Biochemist: The target is a pyridoxamine 5'-phosphate oxidase-like FMN-binding protein from Halobacteria: MTDKLSQEEINTLLYESGVGVLALTDGTEAYSIPESFGYDGEKVYFQFVYTANSKKMRFLETTETATLTVYDENPTRSVLVQGSIEPVPGEDETKAATAIAENASIPTLNVYTETTPDEFTMDYYRLEPTAISGRQFSAFTPTPDDR

The starting binder is a nanobody, numbered sequentially rather than by an antibody scheme: QVQLVESGGGLVQPGGSLRLSCAASGFNFNKSFMNWVRQPPGKGLEWVSGILNYGGFKTYADSVEGRFTIIRDNDKKMVYLQMTSLKTEDTAVYYCAKLLGQIDPLLLSKMKVGSEGQGTQVTVSS

Computed backbone of the complex, before any changes:
Amino acid sequence: MTDKLSQEEINTLLYESGVGVLALTDGTEAYSIPESFGYDGEKVYFQFVYTANSKKMRFLETTETATLTVYDENPTRSVLVQGSIEPVPGEDETKAATAIAENASIPTLNVYTETTPDEFTMDYYRLEPTAISGRQFSAFTPTPDDR
Amino acid sequence: QVQLVESGGGLVQPGGSLRLSCAASGFNFNKSFMNWVRQPPGKGLEWVSGILNYGGFKTYADSVEGRFTIIRDNDKKMVYLQMTSLKTEDTAVYYCAKLLGQIDPLLLSKMKVGSEGQGTQVTVSS
Repeated sequence: MTDKLSQEEINTLLYESGVGVLALTDGTEAYSIPESFGYDGEKVYFQFVYTANSKKMRFLETTETATLTVYDENPTRSVLVQGSIEPVPGEDETKAATAIAENASIPTLNVYTETTPDEFTMDYYRLEPTAISGRQFSAFTPTPDDR
Repeated sequence: QVQLVESGGGLVQPGGSLRLSCAASGFNFNKSFMNWVRQPPGKGLEWVSGILNYGGFKTYADSVEGRFTIIRDNDKKMVYLQMTSLKTEDTAVYYCAKLLGQIDPLLLSKMKVGSEGQGTQVTVSS
């Protein structure tokens, strides 16, 4: 069984989560990938790092409406954010970086890249929502005297 | 200070099993996309498996799907990699990693482990 989330509950989940599954399409294939994101209360932000021939970036070009799915537990909840994804204009890059830093965990690796900046592109993108919905899922929960 | 500490590697014969562990600290583990990557001898890093902040979305490289299972325990801040049906090609140093998302295989192959990353060695040999 499911209950709809309020806008406040949706915002809370998006603010507190930092990762989700981004669904893209080329018109015939669905391509779903994990992505970290930031949320500023209105728009969702991504930092994409890619090379030439990136499948993600090709599918981004063919996708008119992407879907970001965010799940969490205790209780089980999901939010779907649907909308177009477009590059962040230069004047908004600080806003994008701030949202990502405040919402998504900073990437942490025991590894580092030796690639030069000219071999990779690093850009901010934003999802402009046209629809947001959220649901809370009731699972079968054992009674309090469960052993 | 972010720390990821891998353990559980060892020497095993083909067809054998191992369970790797990764203890995480110093970051919001429950909001993180956690991953295993590996470095075979003389090769670049390659991605093995990833798991979202809830255990419902797990992804695997084609070479390990059906043989490896990624598991997380958010209460203990642990990630595991249960490996079965091991092959000599699985010989590598295995690293736990927090990633921003699905990583470009070419980009990952050009990355190197920093001086503080130790990983855990898995050797599959007759």

Where does it sit?

Structural biologist: It covers target strands carrying V19, V21, P34, V49 and Y71, and a long loop from about S105 to F120. Each effect comes from comparing predicted interfaces, so structures and outcomes alike are computed, not measured.

Biochemist: How does the first candidate fare, with binder edits K31L and G55N?

Structural biologist: It underperforms the start in silico. Binder K31 lies against target E16 and S17 and hydrogen-bonds to the backbone of N103, while binder G55 has no stable contact. The candidate cannot be placed reliably. Leucine cannot make that hydrogen bond, but either edit could be responsible.

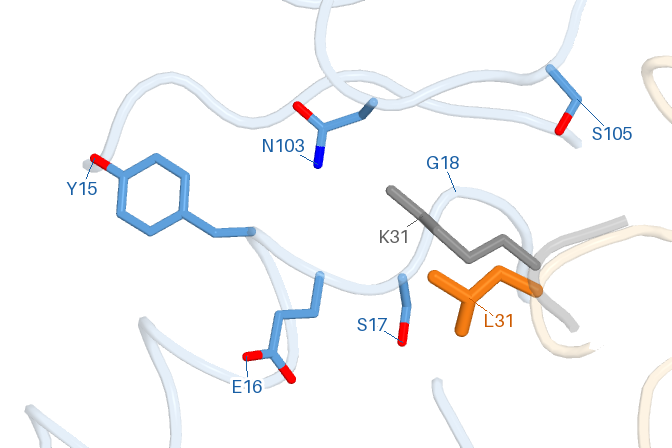
K31L near target E16, S17 and N103, with the old side chain gray, the new one orange and target residues blue. These views use one predicted model apiece and draw its polar contacts as dashes; the text follows the consensus of the predictions, so the two can differ.

Biochemist: What about K110G with M111L?

Structural biologist: This pair also underperforms, so the start remains the working design. Binder K110 touches target T115 and forms a salt bridge with E119, and binder M111 meets target V111. No dependable arrangement emerges after the edits. Removing the charge may matter, though the methionine changes too.

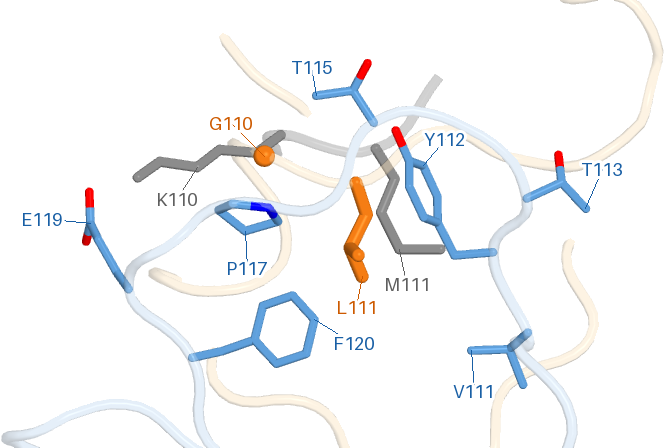
K110G and M111L beside target V111, T115 and E119.

Biochemist: And Y54V with V113N?

Structural biologist: That comes out about level and is not kept. Valine at 54 still meets target Y71, exchanging E73 for D72, and binder residue 113 shifts from target V111 to L109. Other contacts form with target L109, while binder K112 loses its hold on target Y112 and E114. Gains and losses may cancel.

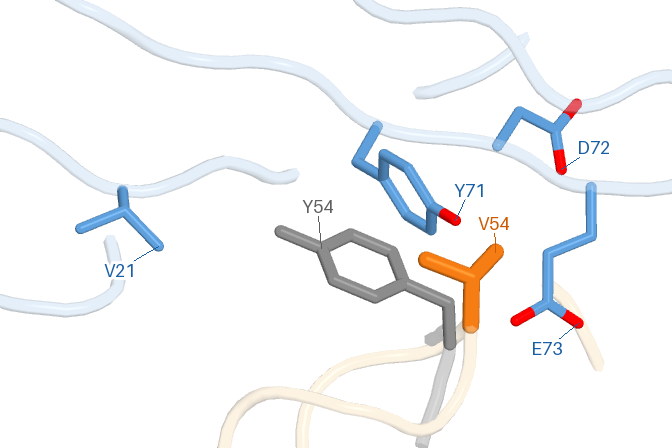
Y54V with target Y71, D72 and E73.

Biochemist: What does L52Y do?

Structural biologist: It underperforms the working design. Binder L52 rests on target V19 and P34, a nonpolar patch, whereas the tyrosine candidate has no convincing placement. A larger ring with a polar tip may fit poorly there.

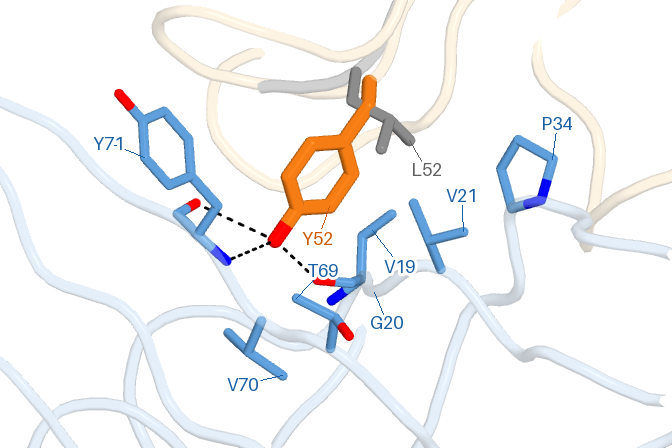
L52Y among target V19, G20, V21 and P34.

Biochemist: How about F33I together with Y54H?

Structural biologist: This candidate outperforms the start in silico and becomes the working design. Where binder F33 meets only target P34, isoleucine reaches V19, P34 and E35. Histidine at 54 keeps the tyrosine's contacts with target Y71 and E73 and adds a hydrogen bond to D72. Binder L52 and F57 also extend their contacts, though binder Q102 loses a hydrogen bond to target Y31. A branched side chain may suit the strand surface, and histidine its acidic edge, but neither edit can take the credit alone.

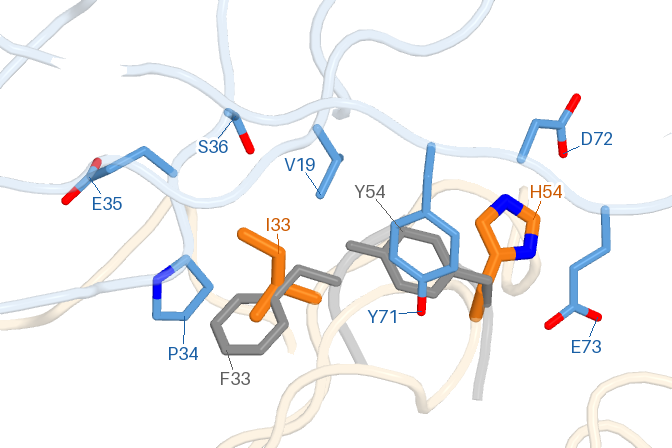
F33I and Y54H with target V19, P34, E35, Y71 and D72.

Biochemist: From there, what happens with I33K?

Structural biologist: It underperforms by a wide margin. The isoleucine's fit against target V19, P34 and E35 gives way to an uncertain placement. Although E35 is acidic, putting a charge against valine and proline is probably costly.

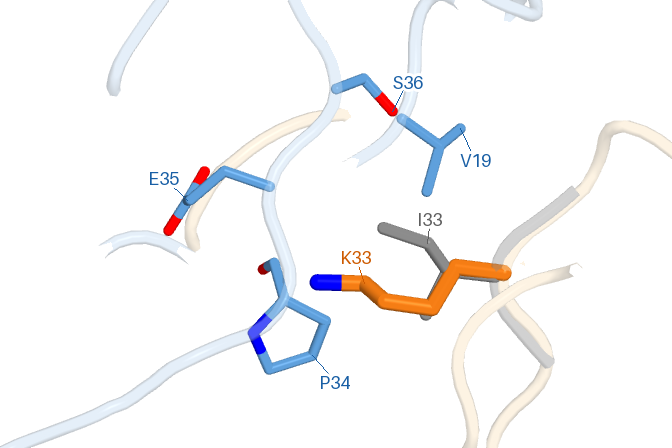
I33K, laid onto the earlier design's pose, near target V19, P34 and E35.

Biochemist: And Q102F with K110Q?

Structural biologist: That heavily underperforms the working design. Phenylalanine at 102 keeps the contact with target I33 and backbone bonds to P34 and K56, and gains Y31, but the backbone bond to E35 goes. Glutamine at 110 only grazes the target, giving up the salt bridge to E119. Binder H54 also loses its bond to target D72. These polar losses may explain the result, without showing which edit matters more.

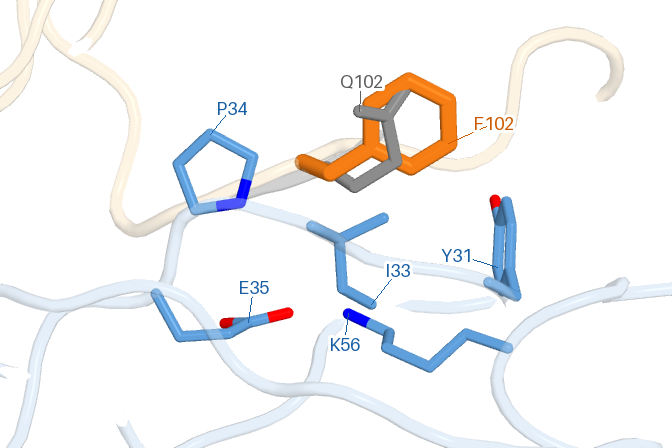
Q102F beside target Y31, I33, P34, E35 and K56.

Biochemist: What about I33V?

Structural biologist: In silico it underperforms badly. Valine is just one carbon smaller than the isoleucine that spans target V19, P34 and E35, yet the complex is no longer predicted with confidence. Together with lysine, this suggests that the position needs both nonpolar character and enough reach.

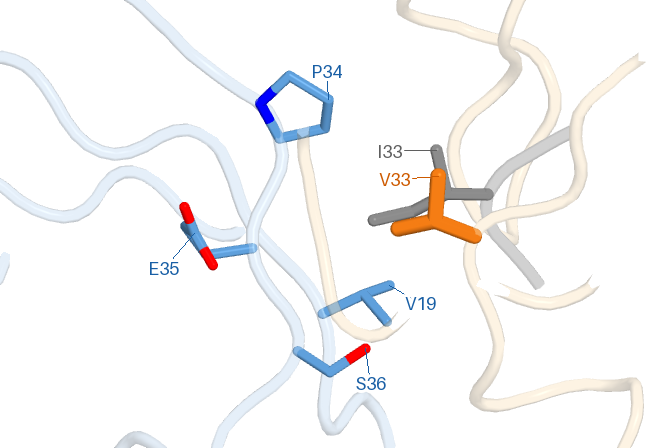
I33V against target V19, P34 and E35.

Biochemist: How does N53S compare?

Structural biologist: It underperforms by a long way. Binder N53 leans on target V19, and with serine no reliable binding mode appears. The shorter side chain may lose that contact or alter the shape of the binder's loop.

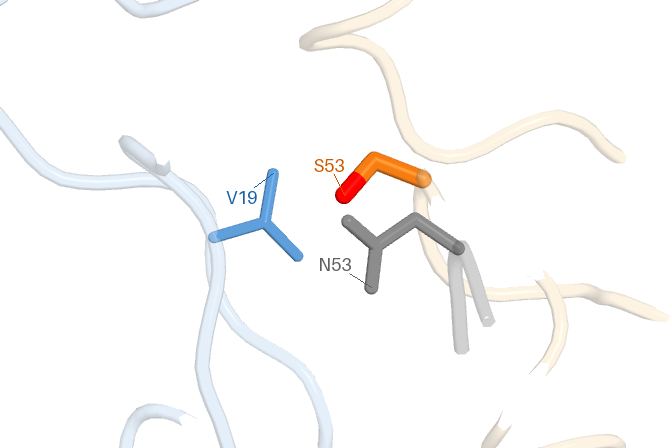
N53S next to target V19.

Biochemist: And F57M?

Structural biologist: This candidate strongly underperforms. Binder F57 lies across target V21, S32, I33 and P34, while the methionine version finds no clear position. Both are hydrophobic, so the ring's broad, rigid face is probably what counts.

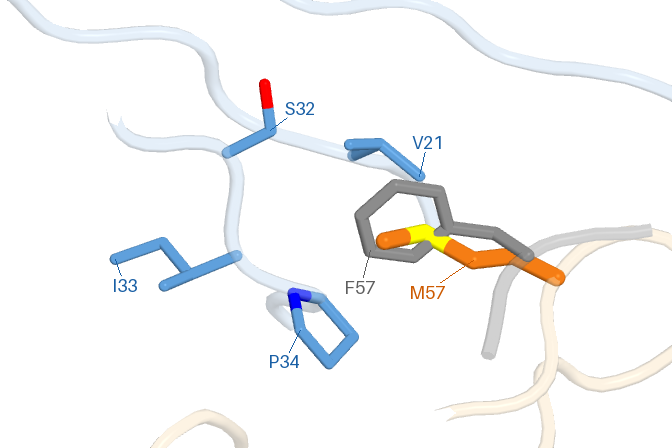
F57M over target V21, S32, I33 and P34.

Biochemist: What does Q102F do alone?

Structural biologist: It underperforms sharply, even with binder K110 intact. Binder Q102 touches target I33, and its backbone bonds to P34, E35 and K56. With phenylalanine the placement becomes doubtful. A bulky ring may disturb the way this stretch of backbone lines up with the target strand.

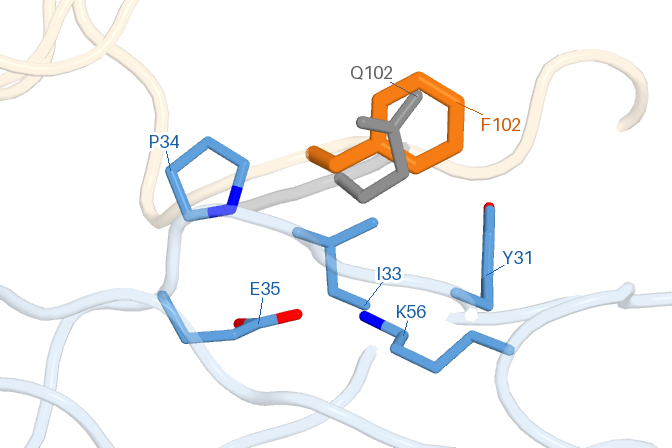
Q102F with target I33, P34, E35 and K56.

Biochemist: How about L52G?

Structural biologist: It greatly underperforms the working design. Binder L52 now covers target V19, G20, V21 and P34. Glycine offers no side chain, and no trustworthy fit is predicted. Since tyrosine also does worse, a medium-sized aliphatic residue seems to suit this patch.

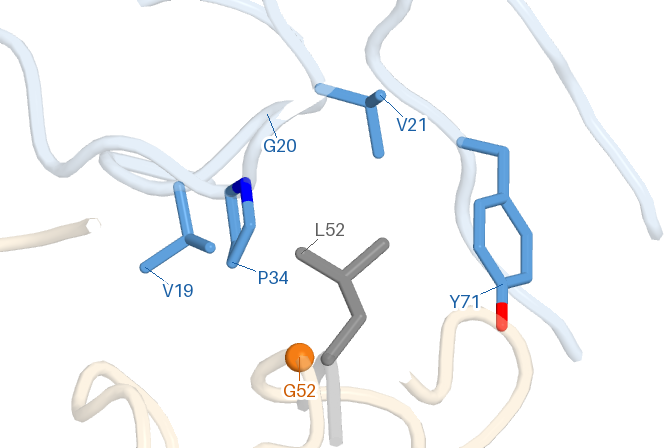
L52G near target V19, G20, V21 and P34.

Biochemist: And N53W?

Structural biologist: Here too the candidate underperforms severely. Asparagine's contact with target V19 is replaced by an unsettled prediction for the whole complex. With both serine and tryptophan disfavored, asparagine's size or its influence on the loop may be important, but that contact hardly explains so large an effect.

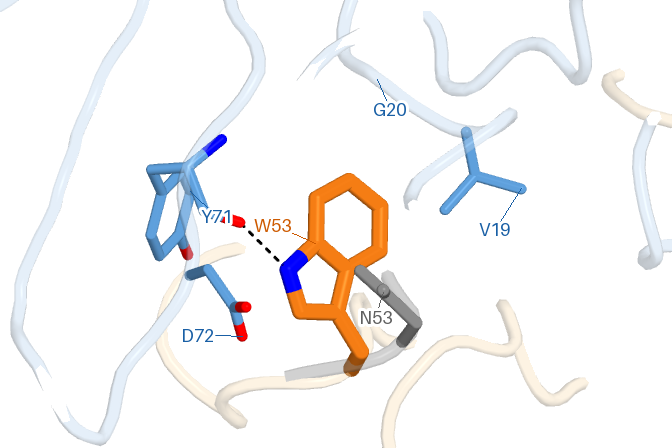
N53W among target V19, G20, Y71 and D72.

Biochemist: What comes of L107V?

Structural biologist: It outperforms the working design in silico and is carried forward with F33I and Y54H. Leucine meets target V49 and F120, and valine keeps both while adding Y50. Elsewhere, binder K112 gains a salt bridge to target E114. The more compact side chain may let the binder settle closer to this hydrophobic surface.

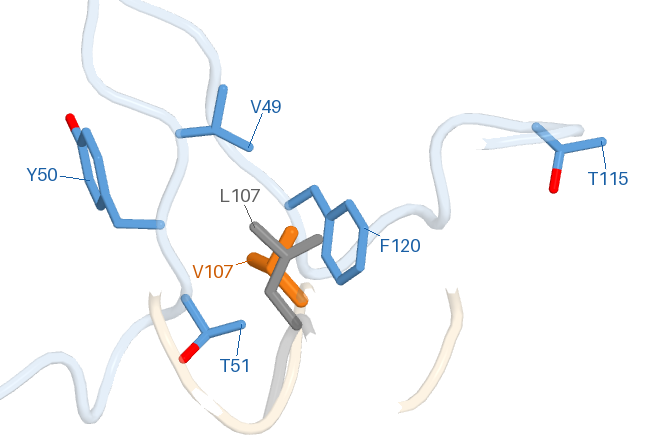
L107V with target V49, Y50 and F120.

Biochemist: On that background, what about Q102F with M111L?

Structural biologist: The pair underperforms by a large margin. Binder residue 102 again loses its backbone bond to target E35. Leucine at 111 keeps target V111 and T113 but trades Y112 for F120. Binder H54 also loses its bond to target D72, binder D104 its packing against target T51, and binder K110 its salt bridge. Q102F is the likely cause given its result alone, though M111L may contribute.

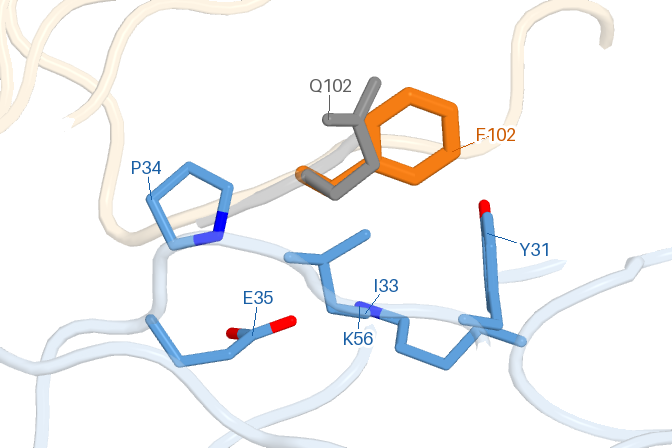
Q102F alongside target Y31, I33, P34, E35 and K56.

Biochemist: How does G56S fare?

Structural biologist: It roughly ties with the working design, which keeps its glycine. The backbone of binder G56 hydrogen-bonds to target Y71, whereas serine only brushes that residue. Binder L4 gains a contact with target N110, so small changes may offset each other.

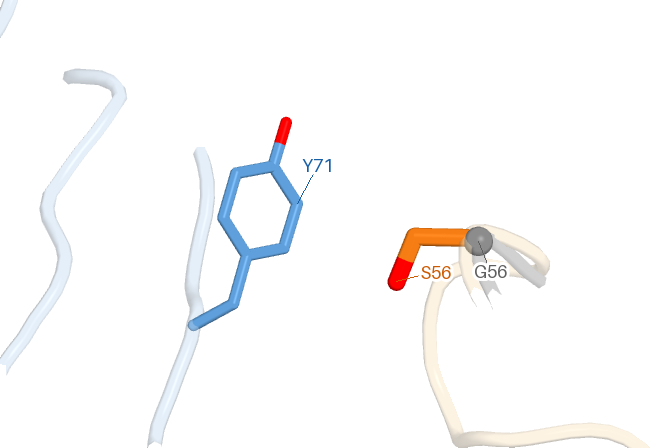
G56S beside target Y71.

Biochemist: And S32V in the binder?

Structural biologist: That outperforms the working design in silico and is kept. Serine has no lasting contact with the target, but valine rests against target P107, plausibly because its methyl groups suit the nonpolar proline ring. Along the same target loop, binder K31 gains a contact with S105, and binder L4 and C96 add contacts with N110, while binder K98 stops packing against T108.

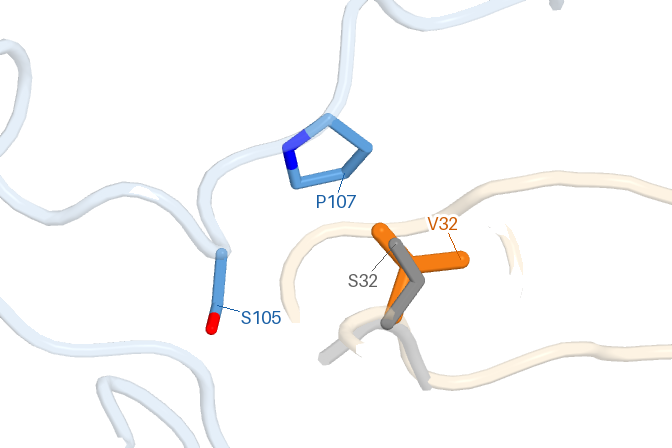
S32V near target S105 and P107.

Biochemist: Which design ranks highest overall?

Structural biologist: The one carrying S32V, F33I, Y54H and L107V, which far outperforms the start in silico and has a confidently predicted interface: QVQLVESGGGLVQPGGSLRLSCAASGFNFNKVIMNWVRQPPGKGLEWVSGILNHGGFKTYADSVEGRFTIIRDNDKKMVYLQMTSLKTEDTAVYYCAKLLGQIDPLVLSKMKVGSEGQGTQVTVSS

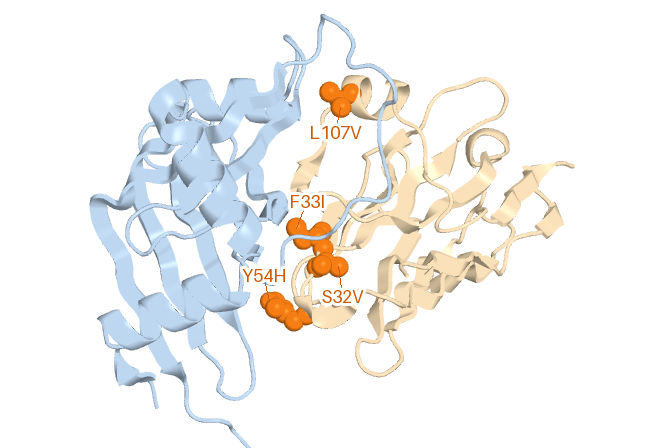
The whole final complex, with the target pale blue, the binder pale orange and the side chains that differ from the start as orange spheres.

Biochemist: So what does this target want from a binder?

Structural biologist: The predictions favor nonpolar side chains of closely matched size. Over target V19, V21 and P34, that means binder isoleucine at 33, leucine at 52 and an aromatic ring at 57, with asparagine retained at 53. Valine is favored at binder 32, against target P107, and at binder 107, against target V49, Y50 and F120. Binder position 54 seems more tolerant, and its histidine, favored only in combination with F33I, bonds to the backbone of target Y71 in the final model.

Around these, the favored design keeps binder L100 and Q102 paired by their backbones with target S36 and P34, and binder K112 and G114 with target Y112 and N110. Binder D104 hydrogen-bonds to target T51, binder M111 covers target V111, and binder K110 and K112 meet target E119 and E114, although no candidate isolates these contributions.

The predictions argue against lysine or a shorter side chain at 33, much larger or smaller residues at 52 and 53, methionine at 57 and phenylalanine at 102. Less certainly, because those edits come paired with others, they also argue against giving up the binder's lysines at 31 and 110.